A tyrosine on a β-strand was the only aromatic residue at the binding site of the target, a putative sulfur carrier protein from the Terrabacteria group. It shared the site with nonpolar strand residues, an acidic loop and a short helix. The binder was an antibody Fv.

Target sequence: MARVLLPSALRPYADGAHELDIEGPTLRDVLDTLRTRSPALERRLRDERGTLRRYVNFYIDGDECRTLDGVDTPLSATTELMIIPAVAGG

Starting design: VH: QVQLVQSGAEVKKPGASVKVSCKASGYNILDYFLNWVRQAPRQGLEWMGMIISFFDKPRYAQKFKDRVTMTRDTSTSTVYMELSSLRSEDTAVYYCARGAESVDDDGLDYWGQGTLVTVSS VL: DIVMTQTPLSLSVTPGQPASISCRSSESNERSRKIDPLYWYLHKPGQPPQLLIYLGSNRYSGVPDRFSGSGSGTDFTLKISRVEAEDVGVYYCMQNRQLLYTFGGGTKVEIK

Folding the sequences together gives this model.
Amino acid sequence: MARVLLPSALRPYADGAHELDIEGPTLRDVLDTLRTRSPALERRLRDERGTLRRYVNFYIDGDECRTLDGVDTPLSATTELMIIPAVAGG
Amino acid sequence: QVQLVQSGAEVKKPGASVKVSCKASGYNILDYFLNWVRQAPRQGLEWMGMIISFFDKPRYAQKFKDRVTMTRDTSTSTVYMELSSLRSEDTAVYYCARGAESVDDDGLDYWGQGTLVTVSS
Amino acid sequence: DIVMTQTPLSLSVTPGQPASISCRSSESNERSRKIDPLYWYLHKPGQPPQLLIYLGSNRYSGVPDRFSGSGSGTDFTLKISRVEAEDVGVYYCMQNRQLLYTFGGGTKVEIK
Repeated sequence: MARVLLPSALRPYADGAHELDIEGPTLRDVLDTLRTRSPALERRLRDERGTLRRYVNFYIDGDECRTLDGVDTPLSATTELMIIPAVAGG
Repeated sequence: QVQLVQSGAEVKKPGASVKVSCKASGYNILDYFLNWVRQAPRQGLEWMGMIISFFDKPRYAQKFKDRVTMTRDTSTSTVYMELSSLRSEDTAVYYCARGAESVDDDGLDYWGQGTLVTVSS
Repeated sequence: DIVMTQTPLSLSVTPGQPASISCRSSESNERSRKIDPLYWYLHKPGQPPQLLIYLGSNRYSGVPDRFSGSGSGTDFTLKISRVEAEDVGVYYCMQNRQLLYTFGGGTKVEIK
């Protein structure tokens, strides 16, 4: 299970949880699991086409997923996934 | 606009601690990482660590892990770096720098003015 | 620990001529990256460092197009197509791995 850290703005969609343990061998699988368990949370992370929202960063053990394999990036039981809103350019 | 204003210069003896503050304005510190970088005389830039303000979660360079503490106070929009067990090699200018978390900009985009810390007997 | 090695250590350039600065990482292939999180900074005397290039090749806001970054894996380059007097200072590369940053040793650029 990957440990998913949630920013304060997303915690209401996870019953106030600061973090979740979610099974998934890839980021896509973790997000698909979130869609089943917490659809409102998942809608804040992906658009209606299943594309990652541009202004949300997914740090996989500190590396943002777009510098890796995106949604196909492998995850492990020791993975820390930080979900951090990115500010639109200033 | 975005500003990072640091506390003033300090003179310390070996074995003491120093705590440098970095007050942010013009943005919400919960939206960005704040980093500490130092430069000793005639040396290059050296990253010491950051605080991930969203989670009140520090990350430290291995060299400093046992001596540095980074904290934040959201009520005053201020981040702190405390370095303990000071040595003469810790004499440096210490900078705070904001980590930009934007799809259009990334990196350490705004820097404080620097704080000179002098460690001498 | 990652070591970032810059060459040359210093560079003396006639105004209007090109300059090239190399940065090499001691490690490249941990967790295959499509985009290397590599950055370039200019540190002028009496000023804080300023960001020039992020994520390998993107110019930060307000940075002139005479600055360009390239490279991948372990080898990265900053090029200045025409060096101007305001470009004097020490240039640093920086790599981010797992939100742990490492600066290169710096390259001093001077006008001759």

Nothing was measured in the laboratory: every structure was predicted, and every effect was judged by computation. Numbering runs sequentially along each chain. Binder residues are marked heavy or light, and all others belong to the target.

In the starting model, heavy F33 lay against that tyrosine, Y59, and against I84. Heavy I52, F54 and F55 covered a nonpolar patch formed by target L5, L6, P7, M82, I84 and P85, while the light chain met the target between G62 and D69. A script made each candidate from the running best, which was replaced only when the prediction improved.

## Candidate 1: heavy F54Y

After heavy F54Y, in CDR-H2, the binder was predicted to bind far more loosely. The phenylalanine had rested on target P7 and P85, whereas the variant could not be placed reliably. Tyrosine adds only a hydroxyl, so this proline-lined spot may lack room or a partner for a polar group.

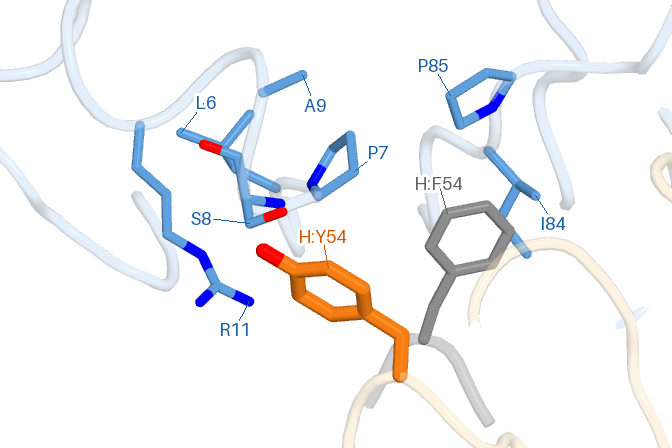
Heavy F54Y laid onto the earlier pose, with the old side chain gray, the new one orange and target residues, including P7 and P85, blue. Each close-up shows one of several predicted models, with close polar atoms joined by dashes; the text goes by what most predictions agree on, which may be fewer bonds.

## Candidate 2: light R31I

In the light R31I variant, predicted binding was weaker than in the running best. This CDR-L1 arginine had leaned on target L68, but isoleucine found no lasting contact, and heavy F54 lost its contact with P85. New interactions elsewhere, including salt bridges from light K34 to D69 and light R97 to D63, apparently did not compensate.

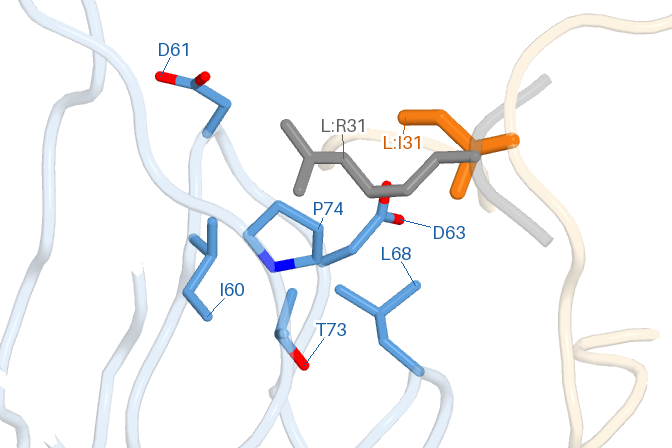
Light R31I with target D61, D63 and L68.

## Candidate 3: heavy I52Y

Applied to the running best, heavy I52Y strongly disfavored binding in the model. The CDR-H2 isoleucine had sat against target M82, and no dependable pose emerged with tyrosine. A compact aliphatic group suits a methionine neighbor, and the larger ring may have crowded it.

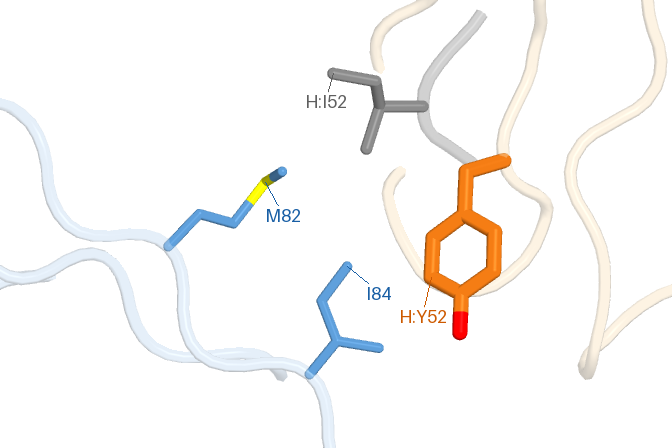
Heavy I52Y beside target M82 and I84.

## Candidate 4: light I35E

Modeling suggested that, upon light I35E, the binder lost much of its affinity. The CDR-L1 isoleucine had packed against target T67, with a hydrogen bond joining their backbones. The variant's placement was uncertain, but replacing nonpolar packing with a negative charge near an already acidic stretch was plausibly costly.

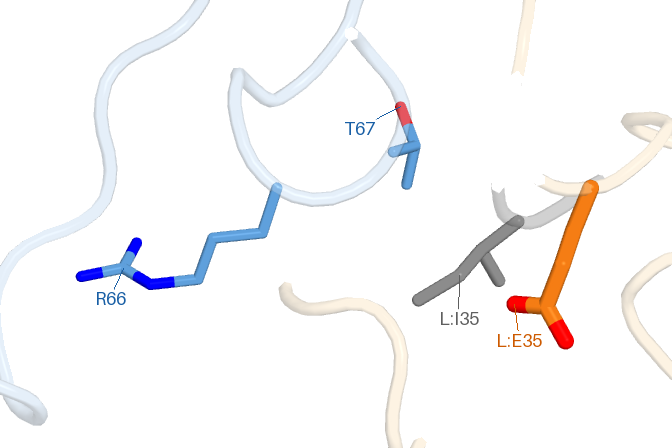
Light I35E beside target R66 and T67.

## Candidate 5: heavy D31Y

For heavy D31Y, in CDR-H1, predicted binding was higher. Aspartate had reached only target V87, whereas tyrosine extended across P85, A86 and V87. These nonpolar side chains offer a carboxylate little, and a broad ring probably covered them better. This candidate became the running best.

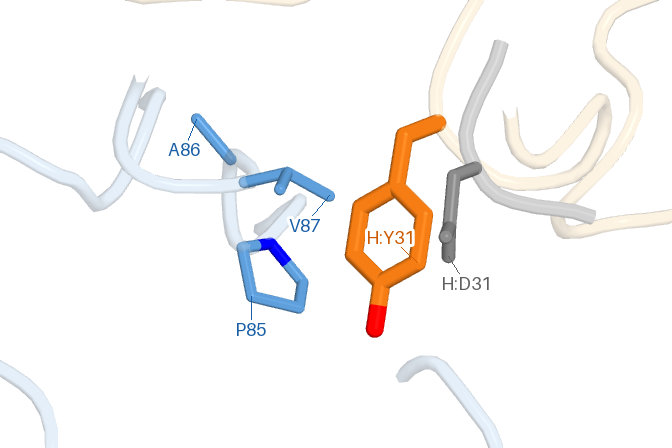
Heavy D31Y with target P85, A86 and V87.

## Candidate 6: heavy F55V and light R97K

After heavy F55V and light R97K, the binder was expected to bind more loosely. The phenylalanine had spanned target L5, L6, P7, M82 and I84, while valine only grazed M82. Light position 97, in CDR-L3, stayed at the margin of D63. Lost hydrophobic coverage was the likelier cause, although the mutations were not separated.

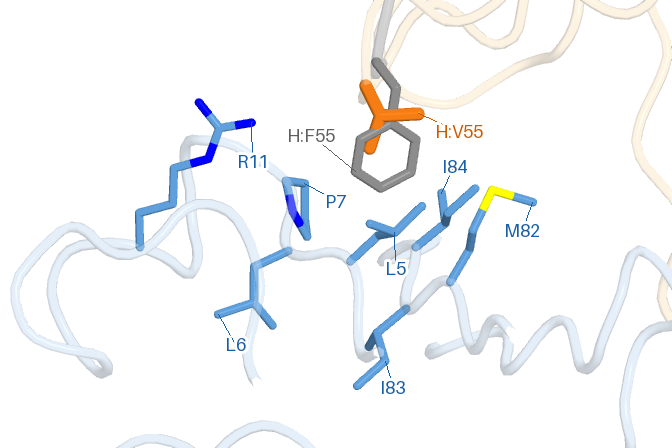
Heavy F55V among target L5, L6, P7, M82 and I84.

## Candidate 7: heavy F55L and light R31Y

In the variant with heavy F55L and light R31Y, the modeled association was weaker than in the running best. Leucine kept target P7, M82 and I84 but did not reach L5 or L6. Light R31, which by now formed a salt bridge with D63 and a hydrogen bond to the I60 backbone, gave way to a tyrosine that bonded to D61 and lay against I60, L68 and T73. Either the smaller hydrophobe or the lost charge could have been responsible.

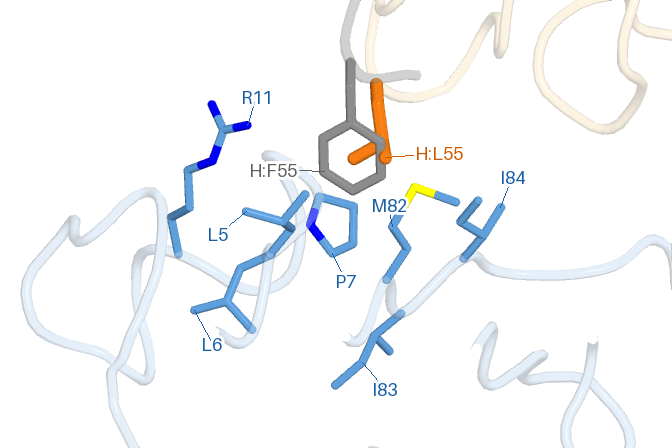
Heavy F55L among target L5, L6, P7, M82 and I84.

## Candidate 8: light R31T and light L99I

Applied together to the running best, light R31T and light L99I were predicted to disfavor binding greatly. The arginine had engaged target I60, D63 and L68, and the CDR-L3 leucine had rested on G62. Both replacements branch close to the backbone, which might have altered the loops, but without a trustworthy pose the cause remained open.

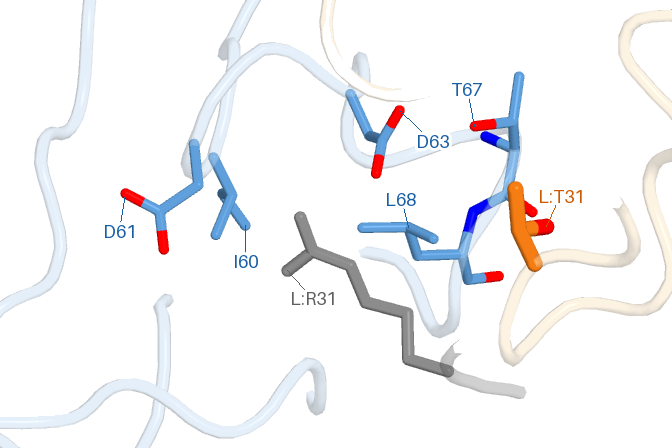
Light R31T laid onto the earlier pose, near target I60, D63 and L68.

## Candidate 9: heavy P58T and heavy E101N

Modeling suggested that, upon heavy P58T and heavy E101N, the binder gained affinity. Heavy position 58, in CDR-H2, had no stable target contact before or after. In CDR-H3, the glutamate had offered only a backbone hydrogen bond to target N57. Asparagine kept it, added hydrogen bonds to N57, Y59 and the P85 backbone, and packed against Y59. Meanwhile, light R31 traded its bonds with D63 and the I60 backbone for bonds with D61 and the P74 backbone.

A short amide can both donate and accept hydrogen bonds, which probably suited this spot, though an indirect effect of removing the proline could not be excluded. Both mutations were carried forward.

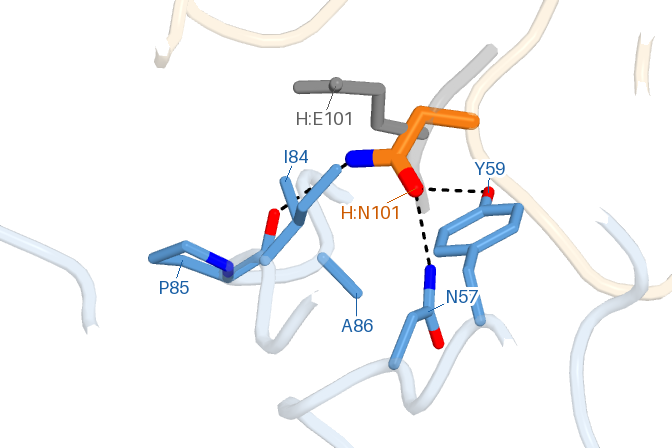
Heavy E101N with target N57, Y59 and P85.

## Candidate 10: heavy Y31N and light N29L

For heavy Y31N with light N29L, computed binding was lower. The tyrosine had covered target P85 and V87, and asparagine merely brushed P85. Light position 29 made no regular contact in either form, but nearby light R31 let go of D61, L68 and P74 while light S32 bonded to D69. The result was consistent with a benefit from the ring, without isolating it.

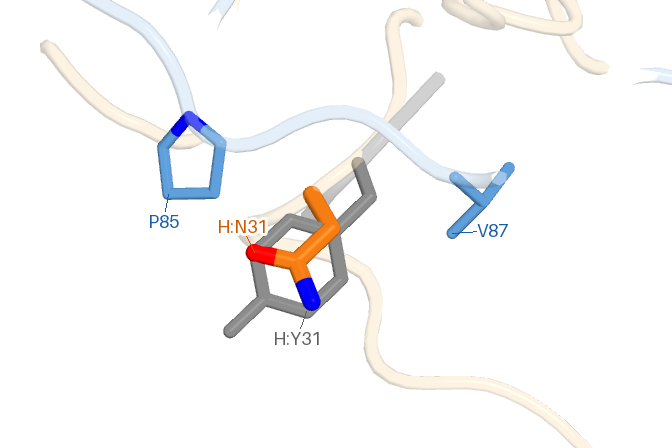
Heavy Y31N beside target P85 and V87.

## Candidate 11: light R97Y

After light R97Y, the binder was predicted to bind about as before. Both side chains only skirted target D63, suggesting that this position contributed little. Other contacts rearranged, with light R31 returning from D61 to D63 and heavy F54 leaving I84. The mutation was not retained.

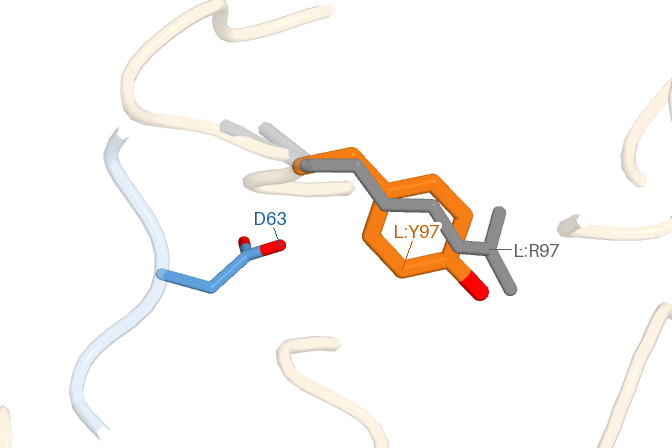
Light R97Y near target D63.

## Candidate 12: heavy F33I and light K34F

In the variant with heavy F33I and light K34F, predicted binding was far weaker than in the running best. The CDR-H1 phenylalanine had bridged target Y59 and I84, while the CDR-L1 lysine had touched L68 and formed a main-chain hydrogen bond with T67. The model settled on no reliable arrangement, so losing a ring beside Y59 and adding one beside the helix both remained possible causes.

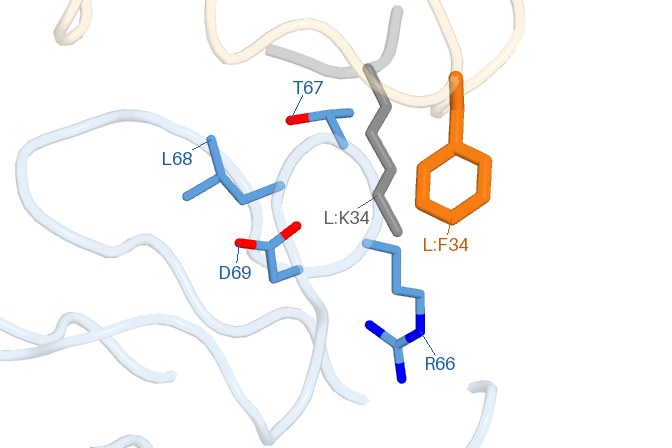
Light K34F laid onto the earlier pose, near target T67, L68 and D69.

## Candidate 13: heavy N101I and light R33N

Applied to the running best, heavy N101I and light R33N sharply disfavored modeled binding. Isoleucine kept the backbone bond to target N57 and packed against N57, Y59 and I84, but could not make the amide's hydrogen bonds, and heavy F33 lost I84. In CDR-L1, asparagine bonded to the backbone of R66 and T67, but the arginine's salt bridge with D63 was gone. The new contacts apparently could not replace the lost polar ones, although each mutation's share was unknown.

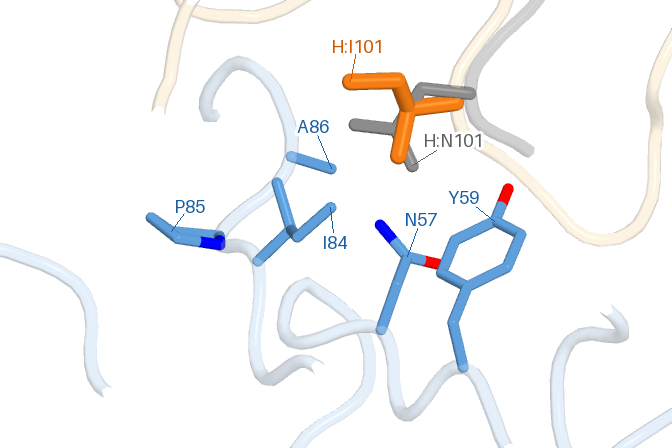
Heavy N101I with target N57, Y59 and I84.

## Candidate 14: heavy Y31D and heavy F33L

Modeling suggested that, upon heavy Y31D and heavy F33L, the binder lost a great deal of affinity. The restored aspartate touched target V87 but not P85, undoing the mutation of candidate 5. Leucine held neither Y59 nor I84, and heavy N101 also stopped packing against Y59. Both mutations plausibly contributed, with the phenylalanine perhaps having helped to organize the contacts around Y59.

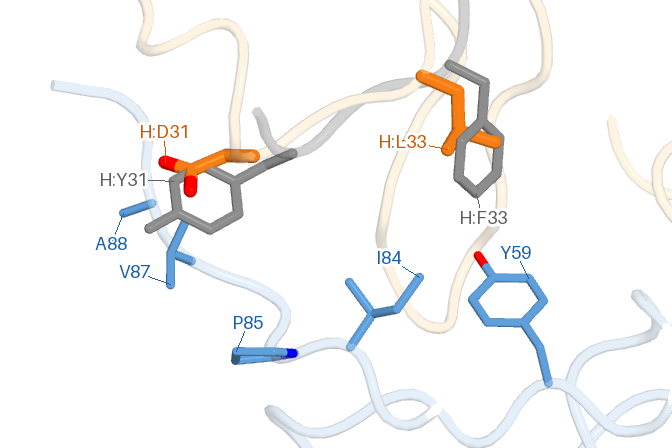
Heavy Y31D and heavy F33L with target Y59, I84, P85 and V87.

## Candidate 15: heavy F33W and light R31Q

For heavy F33W with light R31Q, predicted binding was much lower. Tryptophan kept target Y59 but lost I84, and the binder shifted on the target. Glutamine gave up the arginine's contacts with I60, D61, L68 and T79 and scarcely reached P74. The larger ring may have displaced the binder, but it was not tested alone.

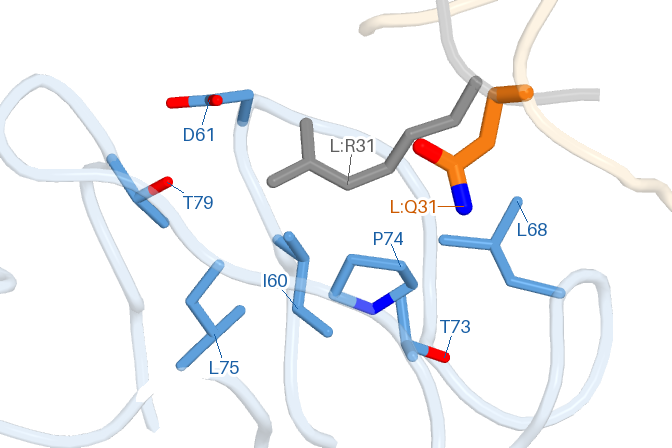
Light R31Q near target I60, D61, L68 and P74.

## Candidate 16: heavy Y31W and heavy S102I

After heavy Y31W and heavy S102I, the binder was expected to hold the target less tightly. Tryptophan retained target P85 but not V87. In CDR-H3, the serine had been at the fringe of N57 and Y59; isoleucine made a backbone hydrogen bond to N57. Heavy N101 lost its packing against Y59, as did heavy F54 against I84. Extra bulk at either position may have disturbed its neighbors.

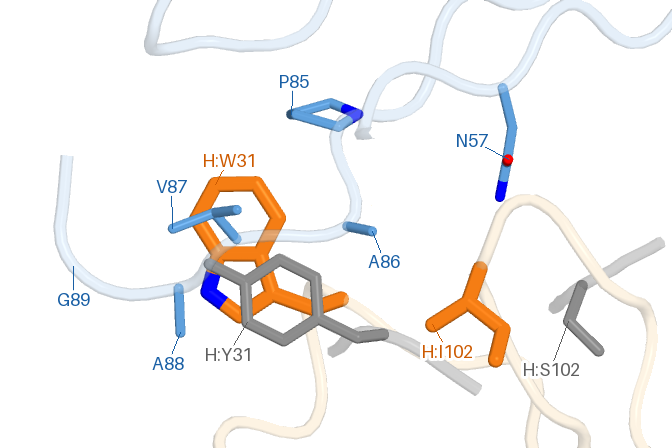
Heavy Y31W and heavy S102I with target N57, P85 and V87.

## Candidate 17: light R31I

In this light R31I variant, modeled binding was about as strong as in the running best. Isoleucine made only glancing contact with target L68, giving up a salt bridge with D61 and hydrogen bonds to T79 and the P74 backbone. The contacts did not explain why this cost so little. The same mutation had been unfavorable in candidate 2, so its effect seemed to depend on the rest of the design. The arginine stayed.

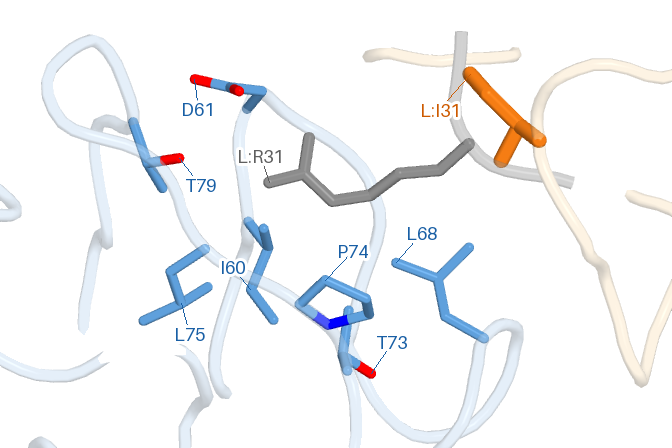
Light R31I near target D61, L68, P74 and T79.

## Candidate 18: heavy V103P

Applied to the running best, heavy V103P favored binding in the prediction. The CDR-H3 valine had touched target R66, whereas proline lay against both E64 and R66, and neighboring heavy S102 gained a backbone hydrogen bond to Y59. Proline restricts the backbone and may have held the loop in a suitable shape. The gain came despite light R31 losing its bonds to D61 and P74, and the mutation was kept.

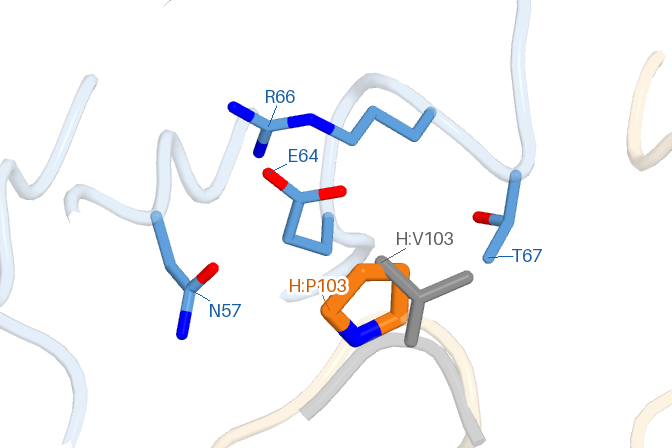
Heavy V103P with target E64 and R66.

## What the predictions favored

Candidate 18 was the overall best and was predicted to bind far better than the start, with a confidently modeled interface. It carried heavy D31Y, P58T, E101N and V103P, with an unchanged light chain.

Final design: VH: QVQLVQSGAEVKKPGASVKVSCKASGYNILYYFLNWVRQAPRQGLEWMGMIISFFDKTRYAQKFKDRVTMTRDTSTSTVYMELSSLRSEDTAVYYCARGANSPDDDGLDYWGQGTLVTVSS VL: DIVMTQTPLSLSVTPGQPASISCRSSESNERSRKIDPLYWYLHKPGQPPQLLIYLGSNRYSGVPDRFSGSGSGTDFTLKISRVEAEDVGVYYCMQNRQLLYTFGGGTKVEIK

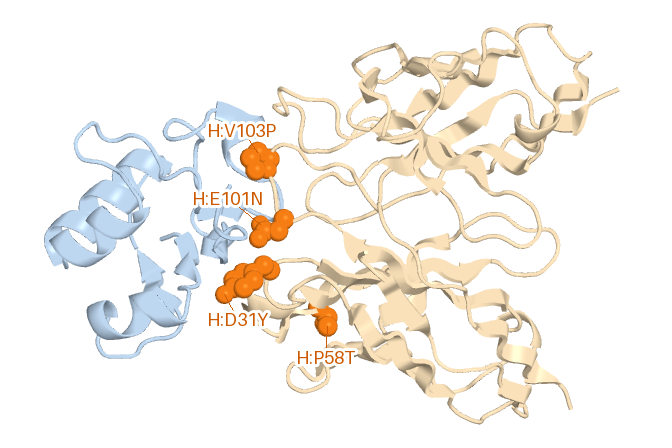
The final complex, with the target pale blue, the binder pale orange and the side chains that differ from the start as orange spheres.

The predictions favored closely fitted hydrophobic side chains over the target's nonpolar patch: isoleucine at heavy 52 against M82, phenylalanine at heavy 54 against P7 and P85, phenylalanine at heavy 55 across L5, L6, M82 and I84, and tyrosine at heavy 31 over P85 and V87. Around Y59, they favored phenylalanine at heavy 33, a small hydrogen-bonding amide at heavy 101 and proline at heavy 103. The preferences at heavy 33, 55 and 101 rested on paired mutations and were therefore less certain.

At the edges, the best model kept salt bridges from heavy K57 to target E80 and from light R33 to D63, along with light L99 against G62, though none was tested alone. Light 97 tolerated tyrosine, and light 31 mattered less in the later design than its contacts implied. The predictions argued against tyrosine at heavy 52 or 54 and glutamate at light 35 and, more tentatively, against shrinking heavy 55, resizing heavy 33 or making heavy 101 nonpolar.